Mutating a nanobody against a CopG family protein

The target is a bacterial ribbon-helix-helix protein of the CopG family.

Target sequence: MAPTSTMTIRLPVDILNRLAELARSTDRSKSYLATKAIEEYVVAQEWQIKAIEEAIREAEAPGAVFHDHADVVARMRRKIAAKKE

Starting nanobody, numbered sequentially along its chain: QVQLVESGGGSVQAGGSLRLSCAASGQTHSISRFGWFRQAPGKEREGVAALGTVLGGTYYADSVKGRFTVSLDNAKNTVYLQMNSLKPEDTALYYCAAVDTALGEPLSASSYDYWGQGTQVTVSA

Structure prediction before any mutation:
Amino acid sequence: MAPTSTMTIRLPVDILNRLAELARSTDRSKSYLATKAIEEYVVAQEWQIKAIEEAIREAEAPGAVFHDHADVVARMRRKIAAKKE
Amino acid sequence: QVQLVESGGGSVQAGGSLRLSCAASGQTHSISRFGWFRQAPGKEREGVAALGTVLGGTYYADSVKGRFTVSLDNAKNTVYLQMNSLKPEDTALYYCAAVDTALGEPLSASSYDYWGQGTQVTVSA
Repeated sequence: MAPTSTMTIRLPVDILNRLAELARSTDRSKSYLATKAIEEYVVAQEWQIKAIEEAIREAEAPGAVFHDHADVVARMRRKIAAKKE
Repeated sequence: QVQLVESGGGSVQAGGSLRLSCAASGQTHSISRFGWFRQAPGKEREGVAALGTVLGGTYYADSVKGRFTVSLDNAKNTVYLQMNSLKPEDTALYYCAAVDTALGEPLSASSYDYWGQGTQVTVSA
């Protein structure tokens, strides 16, 4: 059994009401839906961060031919960020 | 309980395309992530692509990135794997997988509880 803990958050009333409607239409609790969204968000962000870190290591590896390591890394990060809009 | 049935496998020349389908039935609204895996003869099963059902996040193995696309049709409860620019190295038995919890590594087989029977993809040189 995985350990659990509590976090309290304040949400705009409009968003909370829309979450409540989704919970009812899916026969779930608001907490269930929020938990699933946060779980997927965290995993997705970790995946993206891992990809960025691997790109940096490849650009900095011995024998890599780049004119400017910092510039290459910066361009990769901007490219990834731009896809998120 | 969830059942997964793959289809769309077959033989194709290198450079060609195939689209795999995985129809999900049963308690499908509890599924938090779908995955595509493959196993070539004499090799370990490996993760190819995955898709989160809540936010639509996608994950790809480096070997297929840019060539394969995973997608979901919620109305049909069907996940697809579009495979372009196929290579002989892509020859394998392809499996659809699903899990109720999206916490594990997206491309790790141990993260998935439900599995299909597989569909064969063969890419000729």

All structures and binding outcomes here are computed predictions, and none has been measured.

Binder Ser32, in CDR1, only grazes target Lys36 and Glu40. Is binding preserved, improved, or reduced following S32Y?

Prediction: Reduced. The new tyrosine hydrogen bonds to the target's own Tyr32 and lies against it and Lys36, while binder Ala102 meets target Glu39 and Glu40. However, binder Asp100 loses its backbone hydrogen bond to Lys36, so accommodating the ring may cost more than it returns. The starting design remains the parent sequence, the best so far on which each variant is built.

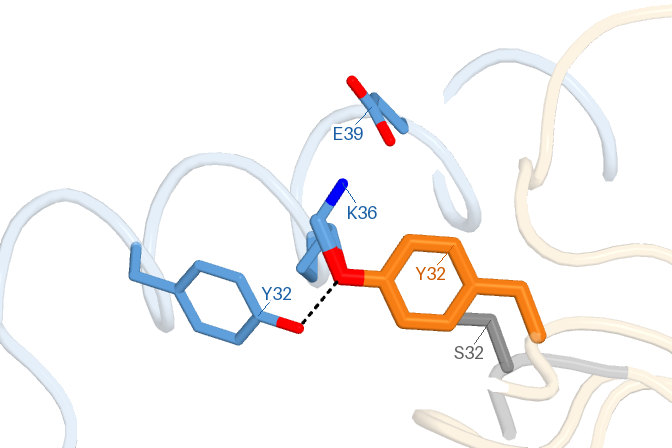
S32Y near target Tyr32, Lys36 and Glu39, with the old side chain gray, the new one orange and target residues blue. In every panel, a dashed line is a polar contact in that particular model; the text goes by what most predictions agree on, which may be fewer bonds.

Binder Ala102, in CDR3, brushes target Glu39 and Val43. Is it true that A102N would leave binding unaffected?

Prediction: No, binding would drop. Asparagine rests against target Glu39 and Glu40 without gaining a hydrogen bond, so it may shield polar groups from water for little return. The mutation is dropped.

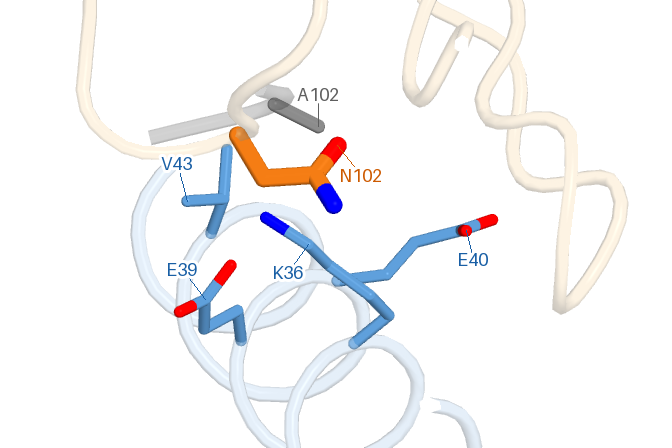
A102N near target Glu39, Glu40 and Val43.

Binder Leu55, in CDR2, lies against target Glu40 and Tyr41 and makes a backbone hydrogen bond to Glu40. Does L55V make the binder stick better?

Prediction: No, it makes binding worse. Valine keeps that bond and touches target Ala37 and Glu40, but no longer reaches Tyr41. Binder Gly57 loses its backbone bond to Glu40, although binder His29 gains one to target Arg28. The shorter, beta-branched side chain probably seats the loop less well, and Leu55 stays.

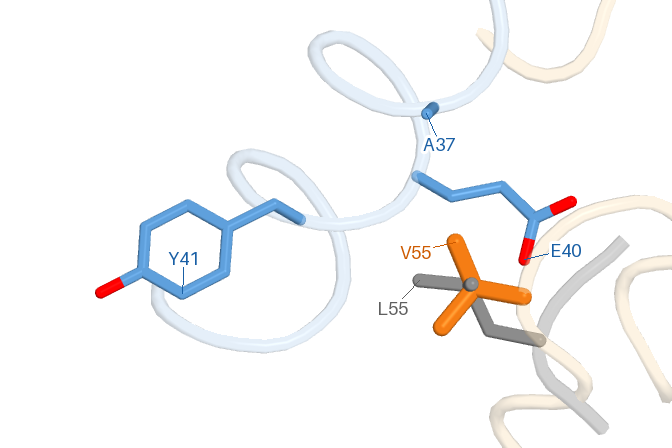
L55V near target Ala37, Glu40 and Tyr41.

Binder Val54 touches target Lys36 and Ala37, and its backbone bonds to Glu40. Would the V54H variant bind less well than the parent sequence?

Prediction: No, it would bind better. Histidine keeps the Lys36 contact and the backbone bond but leaves Ala37, and binder Ala102 now touches target Glu40. A polar ring may suit these charged surroundings better than valine does. V54H enters the parent sequence.

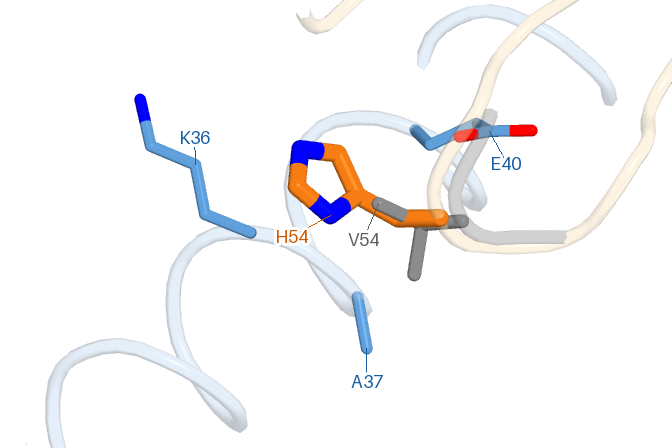
V54H near target Lys36, Ala37 and Glu40.

Binder Ser30 just reaches target Arg28, while binder Leu55 now rests on target Ala37, Glu40 and Tyr41. What, in brief, is the binding consequence of S30A/L55F?

Prediction: A large decline. No reliable bound arrangement emerges, so there are no new contacts to interpret. Phenylalanine may be too bulky for the leucine site, but its effect cannot be separated from that of S30A. Neither is kept.

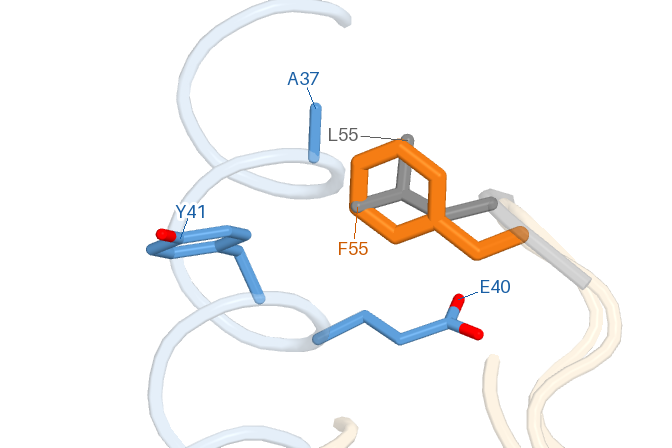
L55F near target Ala37, Glu40 and Tyr41.

Binder Tyr59, in CDR2, lies against target Ala44 and Trp47. Is binding preserved, improved, or reduced following Y59G?

Prediction: Greatly reduced. The binder can no longer be placed on the target with confidence. Glycine removes the ring and loosens the backbone, probably costing an important hydrophobic contact. Tyr59 stays.

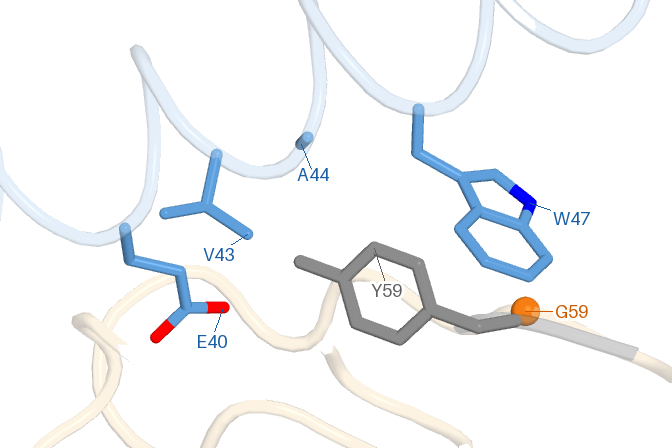
Y59G, overlaid on the parent's pose, near target Val43, Ala44 and Trp47.

Binder Leu107, in CDR3, shares target Trp47 with binder Tyr59, which also touches target Ala44. Is it true that Y59I/L107R would leave binding unaffected?

Prediction: No, binding would drop sharply. Both new residues touch Trp47, as does binder Glu105, but position 59 loses Ala44. Removing the ring, placing a charge beside a hydrophobic patch, or both could be responsible. The pair is discarded.

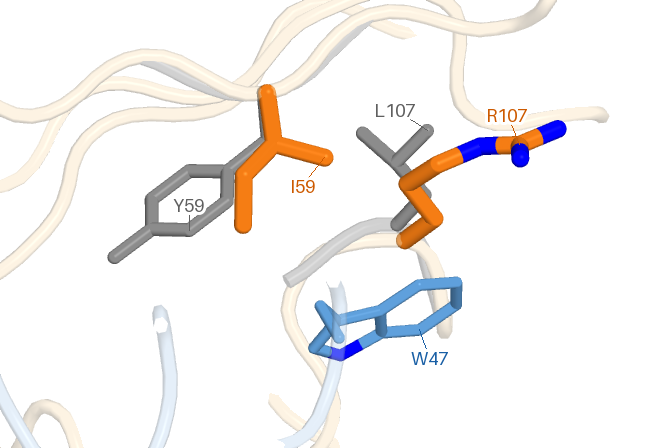
Y59I/L107R beside target Trp47, with the parent overlaid on the new pose.

Binder Tyr59 carries a hydroxyl on its ring and contacts target Ala44 and Trp47. Does Y59F make the binder stick better?

Prediction: No, binding stays roughly where it was. Phenylalanine covers target Val43, Ala44 and Trp47, suggesting that the ring matters and the hydroxyl is dispensable. The parent sequence retains tyrosine.

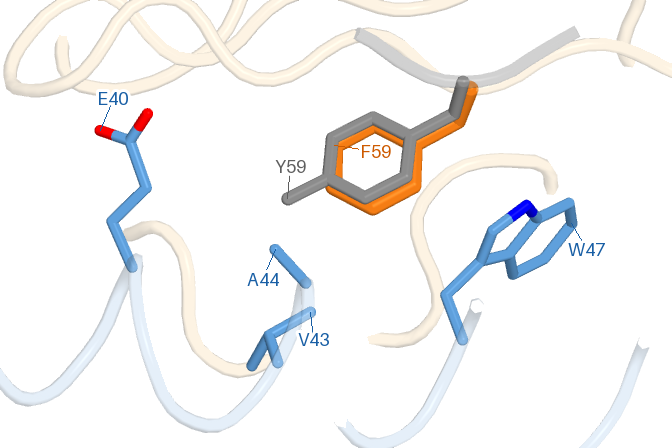
Y59F near target Val43, Ala44 and Trp47.

Binder Leu107 leans on target Trp47. Would the L107Y variant bind less well than the parent sequence?

Prediction: Yes, less well. Tyrosine still touches Trp47, but binder Pro106 loses target Val43. The longer, hydroxyl-tipped side chain may nudge the loop out of place. The mutation is left behind.

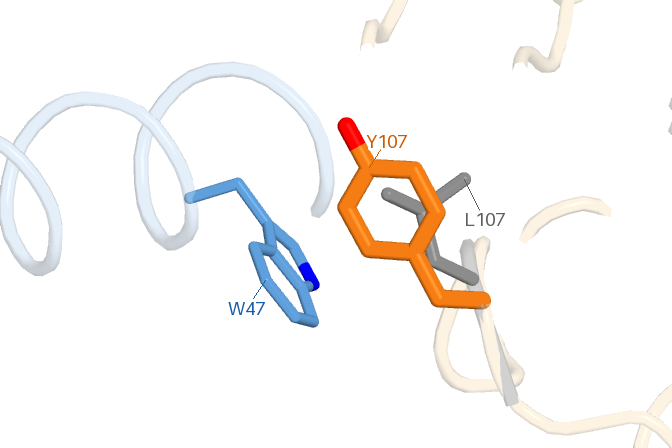
L107Y beside target Trp47.

Binder His54 touches target Lys36, binder Leu55 touches target Ala37, Glu40 and Tyr41, and both bond to Glu40 through the backbone. How would you sum up the binding consequence of H54L/L55F?

Prediction: A large decline. Leu54 contacts Ala37 instead of Lys36, Phe55 keeps its predecessor's partners, and both backbone bonds survive. However, Glu40 loses its bond to binder Gly57 and its contact with binder Ala102. The pair may distort the loop around Glu40, though neither mutation can be blamed alone. Both are dropped.

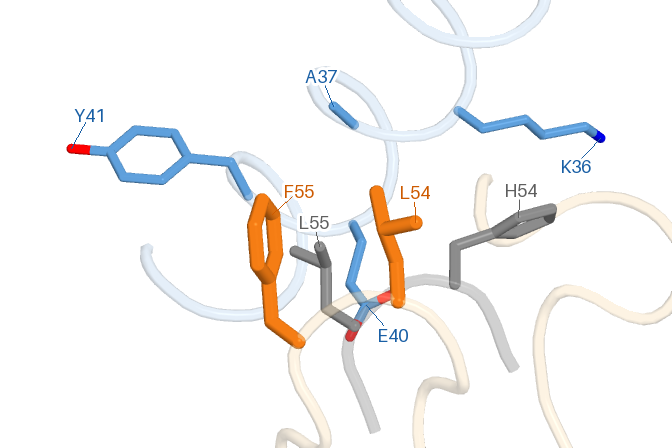
H54L/L55F near target Lys36, Ala37, Glu40 and Tyr41.

Binder Ser32 skims target Lys36 and Glu40, both of which binder His54 contacts. Is binding preserved, improved, or reduced following S32Y/H54K?

Prediction: Greatly reduced. The modelled complex is too uncertain to read. S32Y is already unfavorable alone in the starting design, and a lysine near target Lys36 may add charge repulsion. The parent sequence is unchanged.

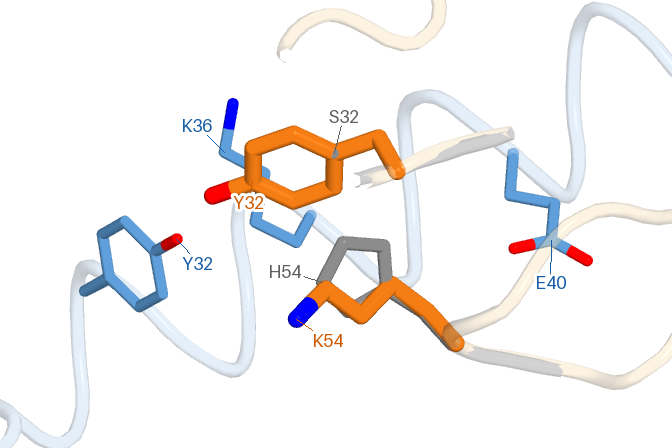
S32Y/H54K, overlaid on the parent's pose, near target Tyr32, Lys36 and Glu40.

Binder Pro106 sits against target Val43 and Trp47. Is it true that P106I would leave binding unaffected?

Prediction: Yes, essentially unaffected. Isoleucine touches the same residues, so nonpolar surface seems to matter more here than proline's rigidity. Pro106 stays.

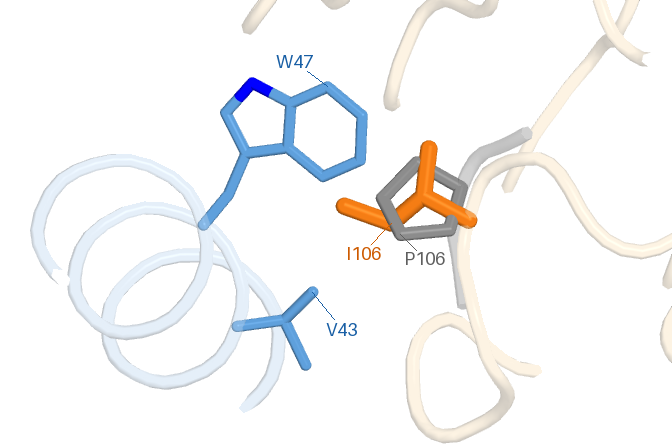
P106I near target Val43 and Trp47.

In CDR3, binder Leu103 touches target Glu39 and binder Leu107 touches target Trp47. Does L103I/L107F make the binder stick better?

Prediction: Yes, it improves binding. Both positions keep their partners, while binder Ala102 loses target Glu40, so the contacts alone do not explain the gain. Phenylalanine may pair well with tryptophan without having tyrosine's hydroxyl to accommodate, but Ile103 could equally contribute. Both mutations enter the parent sequence.

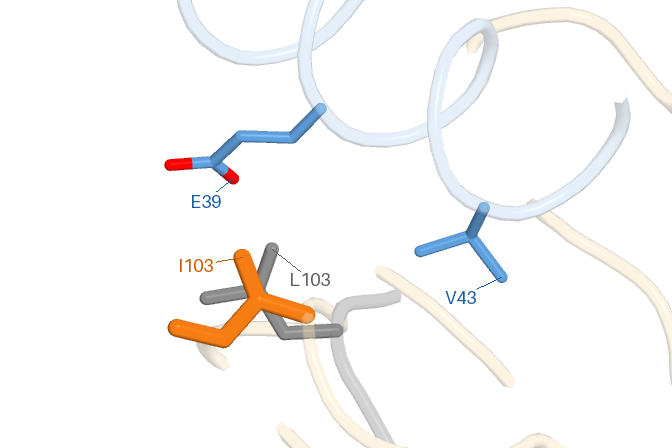
L103I near target Glu39 and Val43.

Binder Tyr59 contacts target Ala44 and Trp47, and binder Ile103 contacts target Glu39. Would the Y59T/I103E variant bind less well than the parent sequence?

Prediction: Yes, far less well. No convincing complex is found. Threonine lacks the aromatic ring, and glutamate would put a negative charge beside Glu39, so either could do harm. Neither is carried forward.

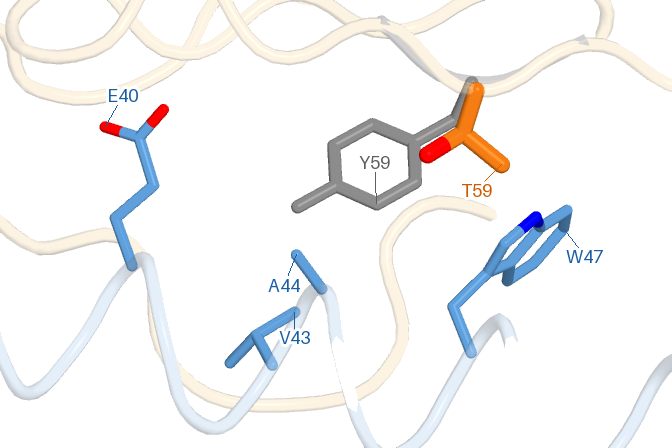
Y59T, overlaid on the parent's pose, near target Val43, Ala44 and Trp47.

Binder Arg33, in CDR1, makes only glancing contact with target Val43. What is the binding consequence of R33A?

Prediction: A large decline. The binder's placement becomes uncertain, which so slight a contact does not explain. Arginine may support the neighboring loops or complement this acidic face of the target. It stays in the parent sequence.

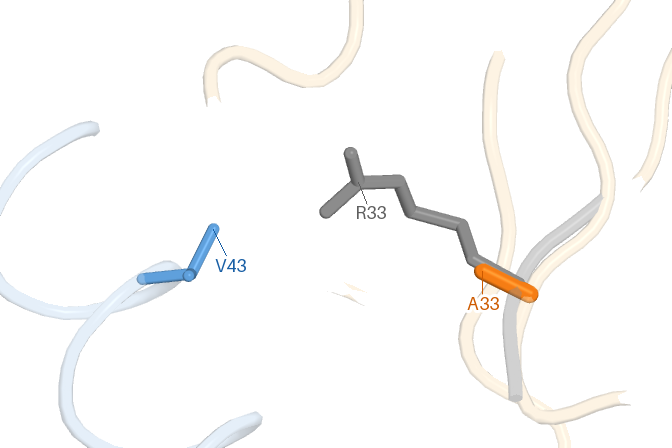
R33A, overlaid on the parent's pose, near target Val43.

Binder Ile31, also in CDR1, has no consistent contact with the target. Is binding preserved, improved, or reduced following I31V?

Prediction: Preserved. Valine makes no lasting contact either, and this small trim probably leaves the interface alone. The parent sequence keeps Ile31.

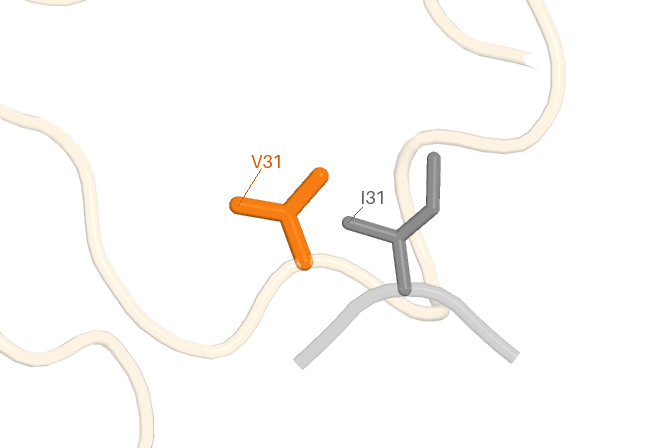
I31V, with no target residue close enough to be drawn.

Binder Gly52 lies just within reach of target Glu40, and binder Ile103 rests on target Glu39. Is it true that G52V/I103A would leave binding unaffected?

Prediction: No, binding would drop steeply. There is no dependable structure to inspect. Valine may crowd the loop around Glu40 and alanine may be too short to reach Glu39, but these effects cannot be told apart. Both are discarded.

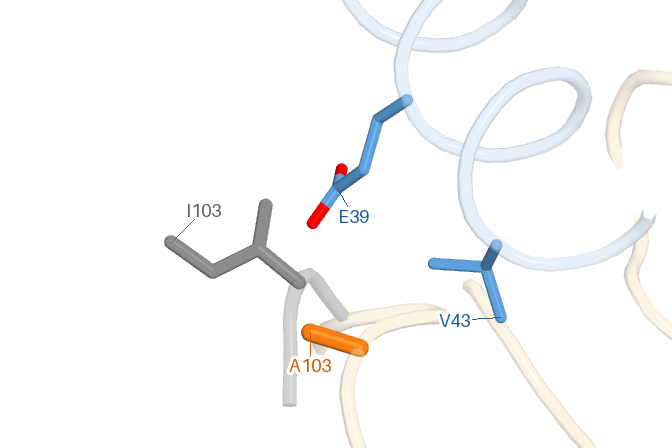
I103A near target Glu39 and Val43.

Binder Gly57, in CDR2, makes a backbone hydrogen bond to target Glu40. Does G57S make the binder stick better?

Prediction: Yes, it improves binding. Serine keeps the backbone bond, adds a side-chain hydrogen bond to Glu40 and nestles against it. Its small hydroxyl group probably supplies another donor to the carboxylate without disturbing the loop. G57S enters the parent sequence.

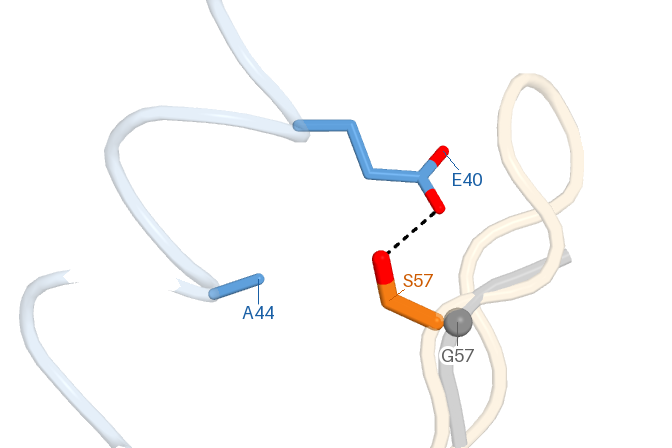
G57S near target Glu40 and Ala44.

Binder Tyr59 now spans target Val43, Ala44 and Trp47. Would the Y59A variant bind less well than the parent sequence?

Prediction: Yes, far less well. Alanine retains only Trp47, and binder Pro106 also loses Val43, although binder Ala102 regains target Glu40. A methyl group apparently cannot fill the space that a ring covers. Tyr59 stays.

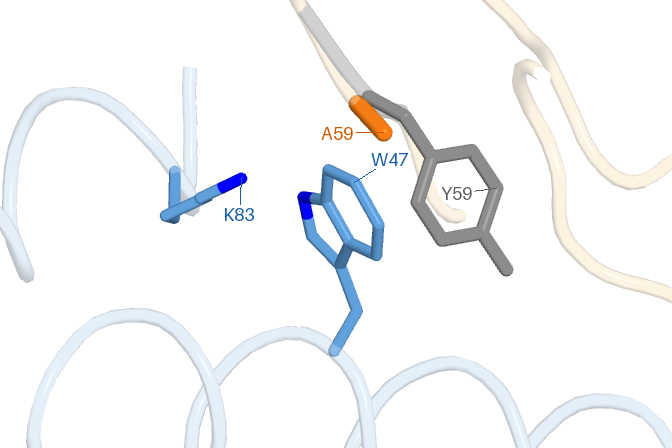
Y59A near target Trp47 and Lys83, with the parent overlaid on the new pose.

The best design overall carries V54H/G57S/L103I/L107F. Its interface is modelled with confidence, and it is predicted to bind far better than the starting nanobody.

Final sequence: QVQLVESGGGSVQAGGSLRLSCAASGQTHSISRFGWFRQAPGKEREGVAALGTHLGSTYYADSVKGRFTVSLDNAKNTVYLQMNSLKPEDTALYYCAAVDTAIGEPFSASSYDYWGQGTQVTVSA

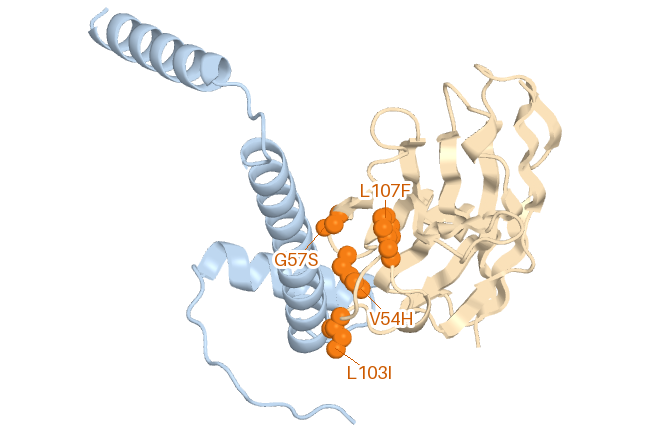
The final complex, with the target pale blue, the binder pale orange and side chains that differ from the start as orange spheres.

The predictions favor a binder that surrounds target Glu40 with backbone hydrogen bonds from CDR2 positions 54 to 57. Within that loop, they favor histidine at 54 beside target Lys36, leucine at 55 reaching target Ala37 and Tyr41, and serine at 57 adding its hydroxyl to Glu40.

They also favor nonpolar cover for target Val43, Ala44 and Trp47. That means an aromatic ring at binder position 59, either tyrosine or phenylalanine, and proline or isoleucine at 106. Phenylalanine at 107 and isoleucine at 103, which rests on target Glu39, are supported only as a pair. The final model also has a backbone bond from binder His29 to target Arg28 and a salt bridge from binder Glu105 to target Lys50, though neither position is tested by mutation.

In the binder, the predictions argue against removing the ring at 59, replacing Arg33 with alanine, shortening Leu55 to valine, and introducing tyrosine at 32 or 107 or asparagine at 102. Extra bulk at 52 or 55, leucine or lysine at 54, alanine or glutamate at 103 and arginine at 107 also look risky, but that evidence comes only from combined mutations.